Interviewer: What surface does the binder cover?

Designer: A largely helical, hydrophobic face of a TetR family transcriptional regulator from Hoyosella, with loops and charged residues around it. All structures here are computed rather than measured, as is every verdict on whether binding rises, falls or holds.

Interviewer: The target sequence is MTTERHKVKRDPPEHSSSDRPPLDRQKGIDVDAVLDAARECVIAVGWRRTTLTDVARRAGISRMSIYRKWQDMTRLMSDVMAREWSNSSGVHLLAGNDADRLTPENVSAAVVEVATAVRENLLFQKVVEVDPELLLPYVLHRRGRAQNSLLSVLEAAVKAGQDAQKLRQGDPRGVARTVLTAMQGFVFSGKTMTDSLTANELSEQYRQLIERYLTP

The starting minibinder, our first parent sequence, is SDIFERLGIDPADIFRNPDKFPDEYRRLVEHAESDADREAAARLLKMFVLFVFMFGDGDALAAAAGDD

In silico complex, binder last:
């Protein structure tokens, strides 16, 4: 029921046959080419309107080849997103069970790293460049389920750091929302602030803002 | 050895049902035993943050999780 419509249809053998071999049979699925095609489809028509059939057509391979590898569009897009994070640092310091590592220095570094990675992400930049009005309601008008889930994780991290006496005391809901709101400002508006400051200089100011705010 | 497989965590399902993210992320953090496990947890967090900023805060994510 979830993505089964992508799963149900089988191409006729003649339709998928002689002009191109299926990548699966050649053990040569060009995963990067498929992920590129998926990114291009999303930029052109949006996440909601991109289908495995569209990606297959753009990538020049059979729908069956994509289906065998990914099964549905959301799994394909999770691989697109995973590739966008080919270099990982700072943030892994926060992924452990050690609340003693949730210091203002470590948290501010992680927040800046993630915010910078989002700003510099090519897919994000193309969405902002091509169709910024897809983003605007979520900046101006409402909070959704995904943002609430992210806030829940941030609140738990803030609470853990507070319990370890590493972070500023206070309502962890308010602290988490302050950090996320500042992050949104940096992600969406930071580009407009670099006419006479470099991106690195602005990032350091943002890091200091978060670090000093989080300091007990 | 892939912590996602060991814990039965599917990122695609999380993007369809973002309410699951806090519990699944907590499970990753609690059960991380290696640097590779911690990097997998960090990758899921980064992927979720990117998803939130790229597709909006909820309605787009719910629609992207499927027609069902």
């Amino acid at each position: 029921m979830t993505t089964e419509r992508h799963k149900v249809k089988r191409d006729p053998p003649e339709h998928s046959s002689s002009d191109r071999p299926p990548l699966d049979r050649q053990k040569g699925i060009d995963v990067d080419a498929v992920l590129d095609a998926a990114r291009e489809c999303v930029i052109a028509v949006g996440w909601r309107r991109t289908t495995l059939t569209d990606v297959a057509r753009r990538a020049g391979i059979s729908r069956m080849s994509i289906y065998r590898k990914w099964q549905d569009m959301t799994r394909l897009m999770s691989d697109v997103m995973a590739r966008e994070w080919s270099n990982s640092s700072g943030v892994h310091l926060l992924a452990g069970n050690d609340a003693d590592r949730l210091t203002p220095e470590n948290v501010s570094a992680a927040v800046v790293e993630v915010a910078t990675a989002v700003r510099e992400n090519l897919l994000f930049q193309k969405v902002v460049e091509v169709d910024p009005e897809l983003l605007l309601p979520y900046v101006l008008h409402r909070r959704g389920r995904a943002q609430n889930s992210l806030l829940s994780v941030l609140e738990a991290a803030v609470k853990a750091g507070q319990d370890a006496q590493k972070l500023r005391q206070g309502d962890p809901r308010g602290v988490a929302r302050t950090v996320l709101t500042a992050m949104q400002g940096f992600v969406f508006s930071g580009k407009t602030m670099t006419d006479s400051l470099t991106a690195n200089e602005l990032s350091e100011q943002y890091r200091q803002l978060i670090e000093r705010y989080l300091t007990p | 050895s892939d912590i996602f497989e060991r814990l039965g965590i599917d990122p695609a399902d999380i993007f369809r049902n973002p309410d699951k993210f806090p519990d699944e992320y907590r499970r990753l953090v609690e059960h991380a035993e290696s640097d590779a496990d911690r990097e997998a947890a960090a990758r899921l967090l980064k992927m979720f943050v990117l998803f939130v900023f790229m597709f909006g805060d909820g309605d787009a994510l719910a629609a992207a999780a499927g027609d069902d």

The first variant combines p.Pro18Gly and p.Asp59Ile. Binder Pro18 rests on target Arg145 and Ala146, while Asp59 has no lasting partner. Should we consider this a downgrade?

Designer: Yes, a predicted downgrade. Gly18 keeps a backbone hydrogen bond to target Ser149 but loses the ring's packing. Ile59 reaches target Trp47 and Thr74, apparently without making up for it.

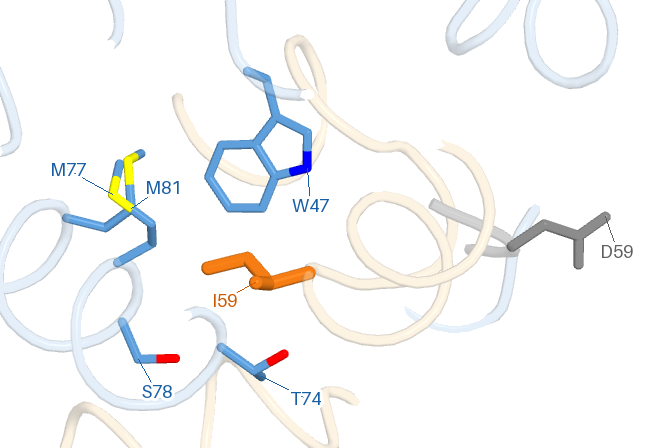
The p.Asp59Ile site near target Trp47 and Thr74, with the old side chain gray, the new one orange and target residues blue. The close-ups each come from a single predicted structure, whose polar contacts are dashed; only those that persist from model to model count as bonds in the text.

Interviewer: Next come p.Pro18Tyr, at that same proline, and p.Val52Asp, where the valine touches target Ala146. Say whether they raise binding.

Designer: They don't; predicted binding falls sharply, and no reliable pose emerges. Tyrosine may be too bulky, or aspartate may bury an unpaired charge.

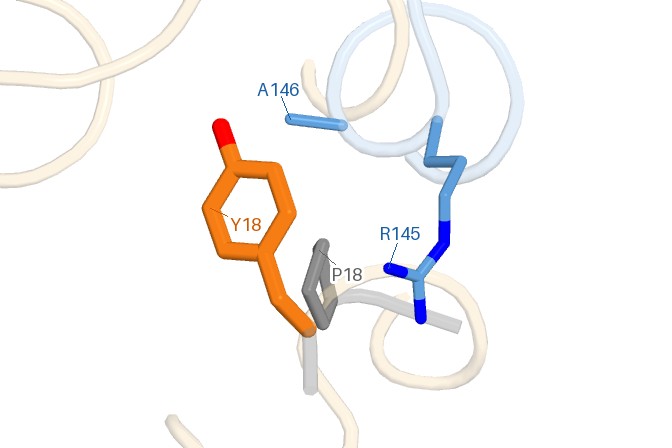
The p.Pro18Tyr replacement, overlaid on the parent's pose beside target Arg145 and Ala146.

Interviewer: Take p.Val29Leu, p.Glu30Asp and p.Met54Leu. Val29 meets target Ala95 and Asn97, Glu30 grazes Asn97, and Met54 lies against target Leu123 and Phe124. Is affinity intact?

Designer: Yes, predicted affinity is intact. Leu29 keeps the same neighbors, Asp30 stays marginal, and Leu54 adds target Val127. Each replacement preserves the original chemistry, which probably explains the tolerance.

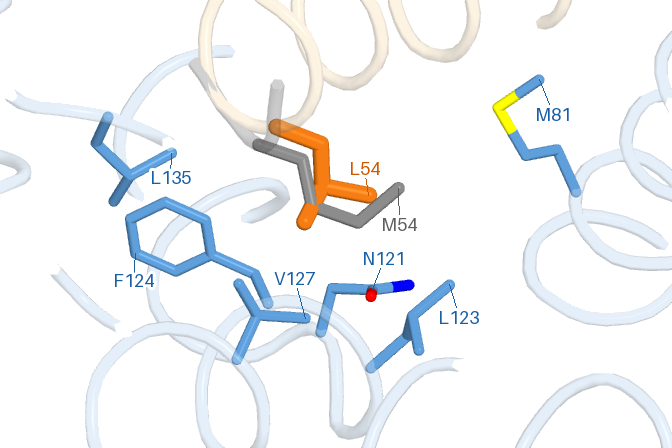
The p.Met54Leu site among target Leu123, Phe124 and Val127.

Interviewer: Could p.Glu30Tyr, p.Ala62Asp and p.Ala63Gly give a tighter hold? Glu30 and Ala63 only brush target Asn97 and Arg48, respectively, and Ala62 has no steady contact.

Designer: No, the modelled hold stays similar. Tyr30 still just skims target Asn97, and the other two make no lasting contact. These positions seem too peripheral to matter much.

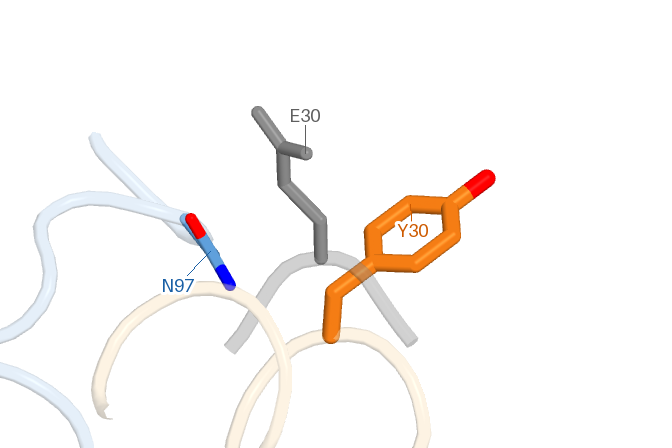
The p.Glu30Tyr site beside target Asn97.

Interviewer: Now p.Glu30Lys, p.Lys46Gln and p.Asp68Ser. Glu30 is marginal and Asp68 free, but Lys46 packs against target Trp85 and Val91, hydrogen-bonds to Ser88 and forms a salt bridge with Glu113. Is this a downgrade?

Designer: No, essentially a lateral move in the prediction. Lys30 and Ser68 have no steady partners. Gln46 gives up the polar links but keeps the packing, suggesting that the charge is dispensable. Binder Gly56 also gains backbone hydrogen bonds to target Ala146 and Gln147.

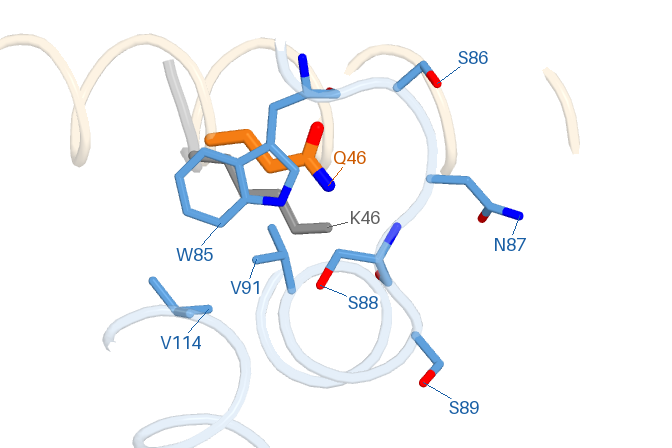
The p.Lys46Gln site near target Trp85, Ser88 and Val91.

Interviewer: Consider p.Glu39Phe and p.Phe53Trp. Glu39 skims target Ser88 and His92, while Phe53 sits among target Val118, Phe124, Met183, Gln184, Val187 and Phe188. Do they raise binding?

Designer: They don't; computed binding is flat. Phe39 touches target Ser89, and Trp53 trades target Val118 and Phe124 for Leu180. The pocket appears to accept a larger aromatic ring without rewarding it.

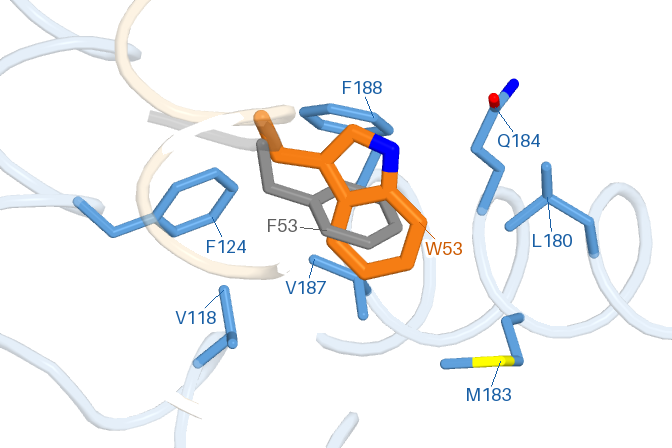
The p.Phe53Trp site among target Leu180, Met183, Val187 and Phe188.

Interviewer: What about p.Val49Thr with p.Phe53His? Val49 contacts target Val114 and Leu150, beside Phe53 in its pocket. Do they leave affinity intact?

Designer: No, predicted affinity drops steeply, with no trustworthy pose. Both put polar atoms into greasy surroundings, where shedding water is probably costly, though their effects cannot be separated.

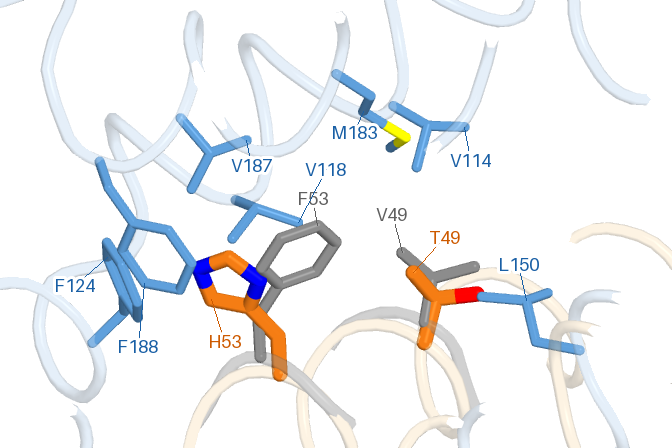
The p.Phe53His and p.Val49Thr replacements, overlaid on the parent's pose near target Val114, Phe124, Leu150 and Phe188.

Interviewer: Another variant has p.Phe15Gln, p.Pro22Ala and p.Val52Leu. On the target, Phe15 covers Ser78 and Met81, Pro22 covers Ser149, Ser152 and Val153, and Val52 meets Ala146. Could the hold tighten?

Designer: No, a looser hold is expected. Gln15 hydrogen-bonds to the backbone of target Ser78 but leaves Met81, and Ala22 has only a backbone hydrogen bond to target Ser149. Leu52 adds target Gln147, yet the lost ring packing probably outweighs that.

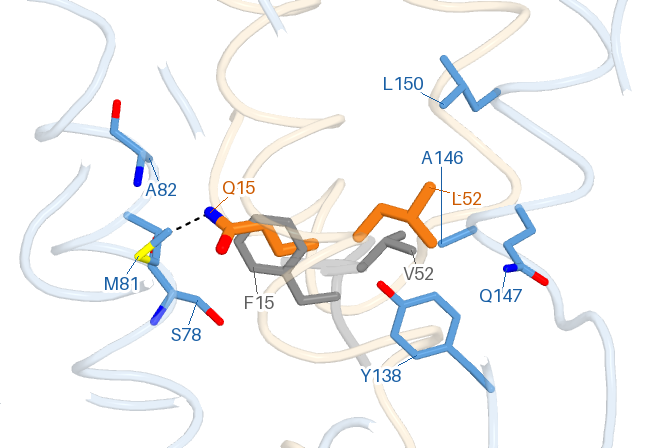
The p.Val52Leu and p.Phe15Gln sites with target Ser78, Met81, Ala146 and Gln147.

Interviewer: Then p.Met54Ile and p.Gly56Pro. Met54 rests on target Leu123 and Phe124, and Gly56, in a loop, hardly reaches target Tyr138. Should this count as a downgrade?

Designer: No, a predicted upgrade, and it becomes the parent sequence. Ile54 keeps the same partners. Pro56 nestles against target Leu135, Tyr138 and Gln147, with backbone hydrogen bonds in the Arg145 to Gln147 stretch. Proline plausibly fills space and stiffens the loop, although no variant separates it from the isoleucine.

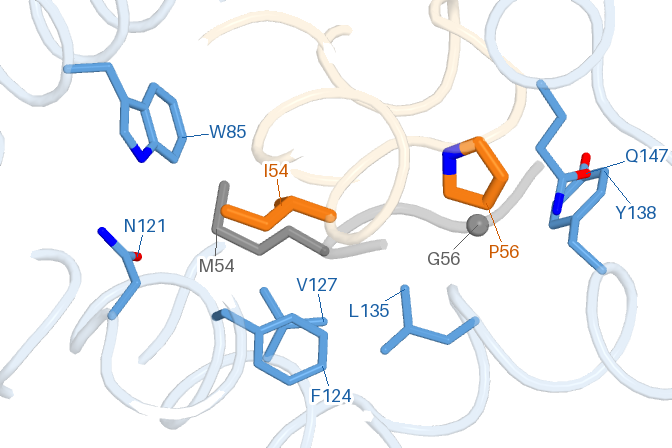
The p.Met54Ile and p.Gly56Pro sites near target Phe124, Leu135, Tyr138 and Gln147.

Interviewer: From that parent, take p.Phe21Ser and p.Pro56Thr. Phe21 leans on target Val153, and Pro56 sits as you describe. Say whether binding rises.

Designer: It doesn't; the prediction is far weaker, with no dependable pose. Serine removes a large hydrophobic group, and threonine lacks proline's constraining ring. Either could be responsible.

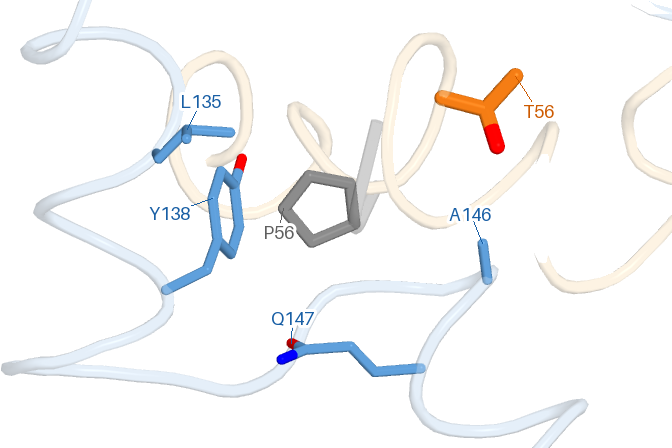
The p.Pro56Thr replacement, overlaid on the parent's pose near target Leu135, Tyr138 and Gln147.

Interviewer: Next are p.Glu39Arg, p.Lys46Gln and p.Asp67Leu. Glu39 now hydrogen-bonds to the backbone of target Gly90, Lys46 engages target Ser89, Glu113 and Val114, and Asp67 grazes target Met73. Does affinity stay intact?

Designer: Yes, computed affinity is intact. Arg39 lies against target His92, and Leu67 just brushes target Leu52. Gln46 packs against target Trp85 and Val91 and hydrogen-bonds to Trp85 and Ser88. Again the salt bridge looks optional.

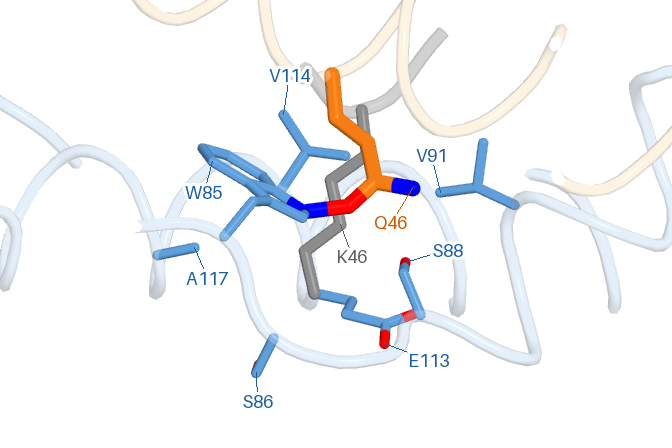
The p.Lys46Gln site with target Trp85, Ser88, Val91 and Glu113.

Interviewer: Could p.Glu39Asp and p.Ala65Asp tighten the hold? Glu39 has that bond to target Gly90, and Ala65 touches target Met73.

Designer: No, the predicted hold stays similar. Both aspartates only skim the target, Asp39 near Gly90 and His92, and Asp65 near Leu52, Asp72 and Met73. The lost contacts presumably contribute little.

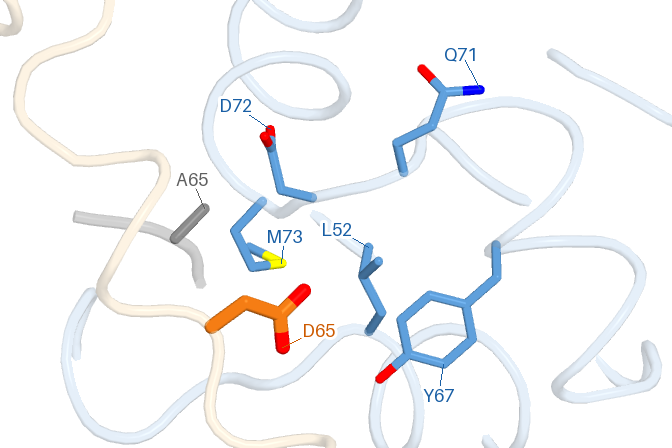
The p.Ala65Asp site near target Leu52, Asp72 and Met73.

Interviewer: Consider p.Ala12Gly, p.Leu45Phe and p.Met47Ser. In this parent, Ala12 brushes target Ser78 and Asp79, Leu45 barely reaches target Leu150 and Val153, and Met47 lies on target Trp85. Is this a downgrade?

Designer: No, a modelled upgrade, and all three enter the parent sequence. Phe45 packs against target Val91, Leu93 and Leu150, Ser47 hydrogen-bonds to the backbone of target Met81, and Gly12 stays marginal. Binder Tyr25 and Val29 also settle onto target Leu94. The larger ring may fill a hydrophobic gap, but the credit belongs to the combination.

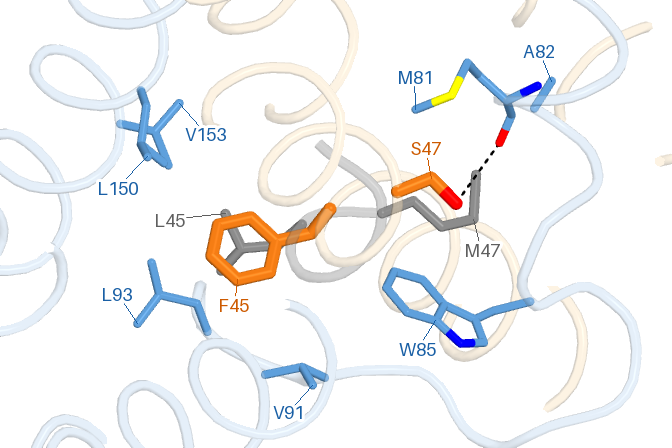
The p.Leu45Phe and p.Met47Ser sites near target Met81, Val91, Leu93 and Leu150.

Interviewer: Now p.Tyr25Asn and p.Ala42Leu. Tyr25 touches target Leu94 and Val153 and hydrogen-bonds to the Leu94 backbone. Ala42 fits against target Gly90, Val91 and His92, with a backbone hydrogen bond to Val91. Do they raise binding?

Designer: They don't; they lower predicted binding. Asn25 retains only target Val153, and Leu42 scarcely meets target Val91. Asparagine is probably too short to reach that target loop, while leucine may push it away.

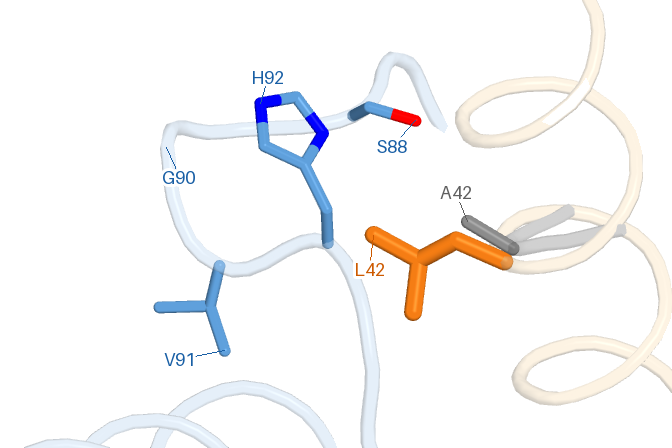
The p.Ala42Leu site beside target Gly90, Val91 and His92.

Interviewer: Take p.Arg43Thr, p.Phe48Leu and p.Leu61Ile. Arg43 hydrogen-bonds to the backbone of target Trp85 and Ser88. Phe48 covers target Ala146, Ser149 and Leu150, and Leu61 meets target Trp47, Thr74 and Met77. Is affinity left intact?

Designer: No, expected affinity drops. Thr43 merely rests on target Trp85, Leu48 has no steady contact, and Ile61 keeps only target Met77. Reach and shape seem to matter, though the blame cannot be divided.

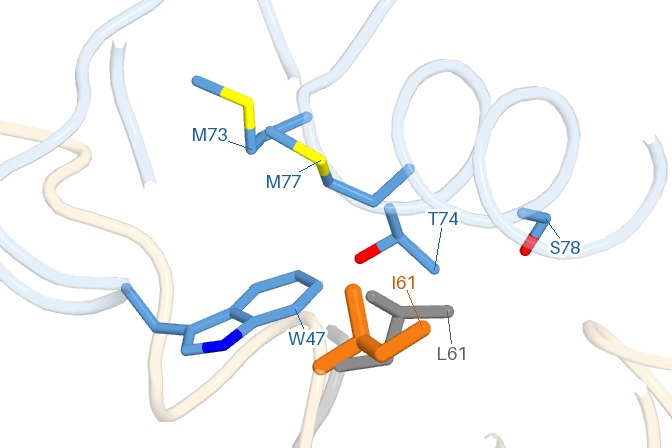
The p.Leu61Ile site near target Trp47, Thr74 and Met77.

Interviewer: Which design comes out best overall?

Designer: The one carrying p.Ala12Gly, p.Leu45Phe, p.Met47Ser, p.Met54Ile and p.Gly56Pro. It is predicted to bind far better than the start, with a confidently modelled interface.

Its sequence is SDIFERLGIDPGDIFRNPDKFPDEYRRLVEHAESDADREAAARLFKSFVLFVFIFPDGDALAAAAGDD

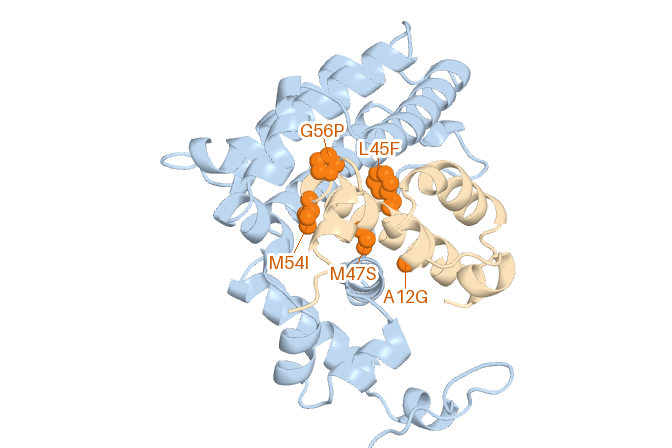
The whole final complex, with the target pale blue, the binder pale orange and side chains that differ from the start as orange spheres.

Interviewer: So what does this target want from a binder?

Designer: The predictions favor a hydrophobic central helix: Phe45 and Phe48 around target Leu150, Val49 by target Val114, a nonpolar residue at 52, a large aromatic at 53 near target Phe188, and an aliphatic side chain at 54. Just beyond, they favor Pro56 against target Tyr138.

Around that core, they favor keeping the binder's rings at Phe15, Pro18, Phe21, Pro22 and Tyr25, a small Ala42, the long Arg43, Ser47 within hydrogen-bonding reach of the target backbone, and Leu61. Binder positions 30 and 39 tolerate varied chemistry, and 46 accepts glutamine. Since the replacements come in groups, these preferences are inferences. The main things to avoid appear to be polar groups in the core, trimming rings that cover the target, and bulk where its loop lies close.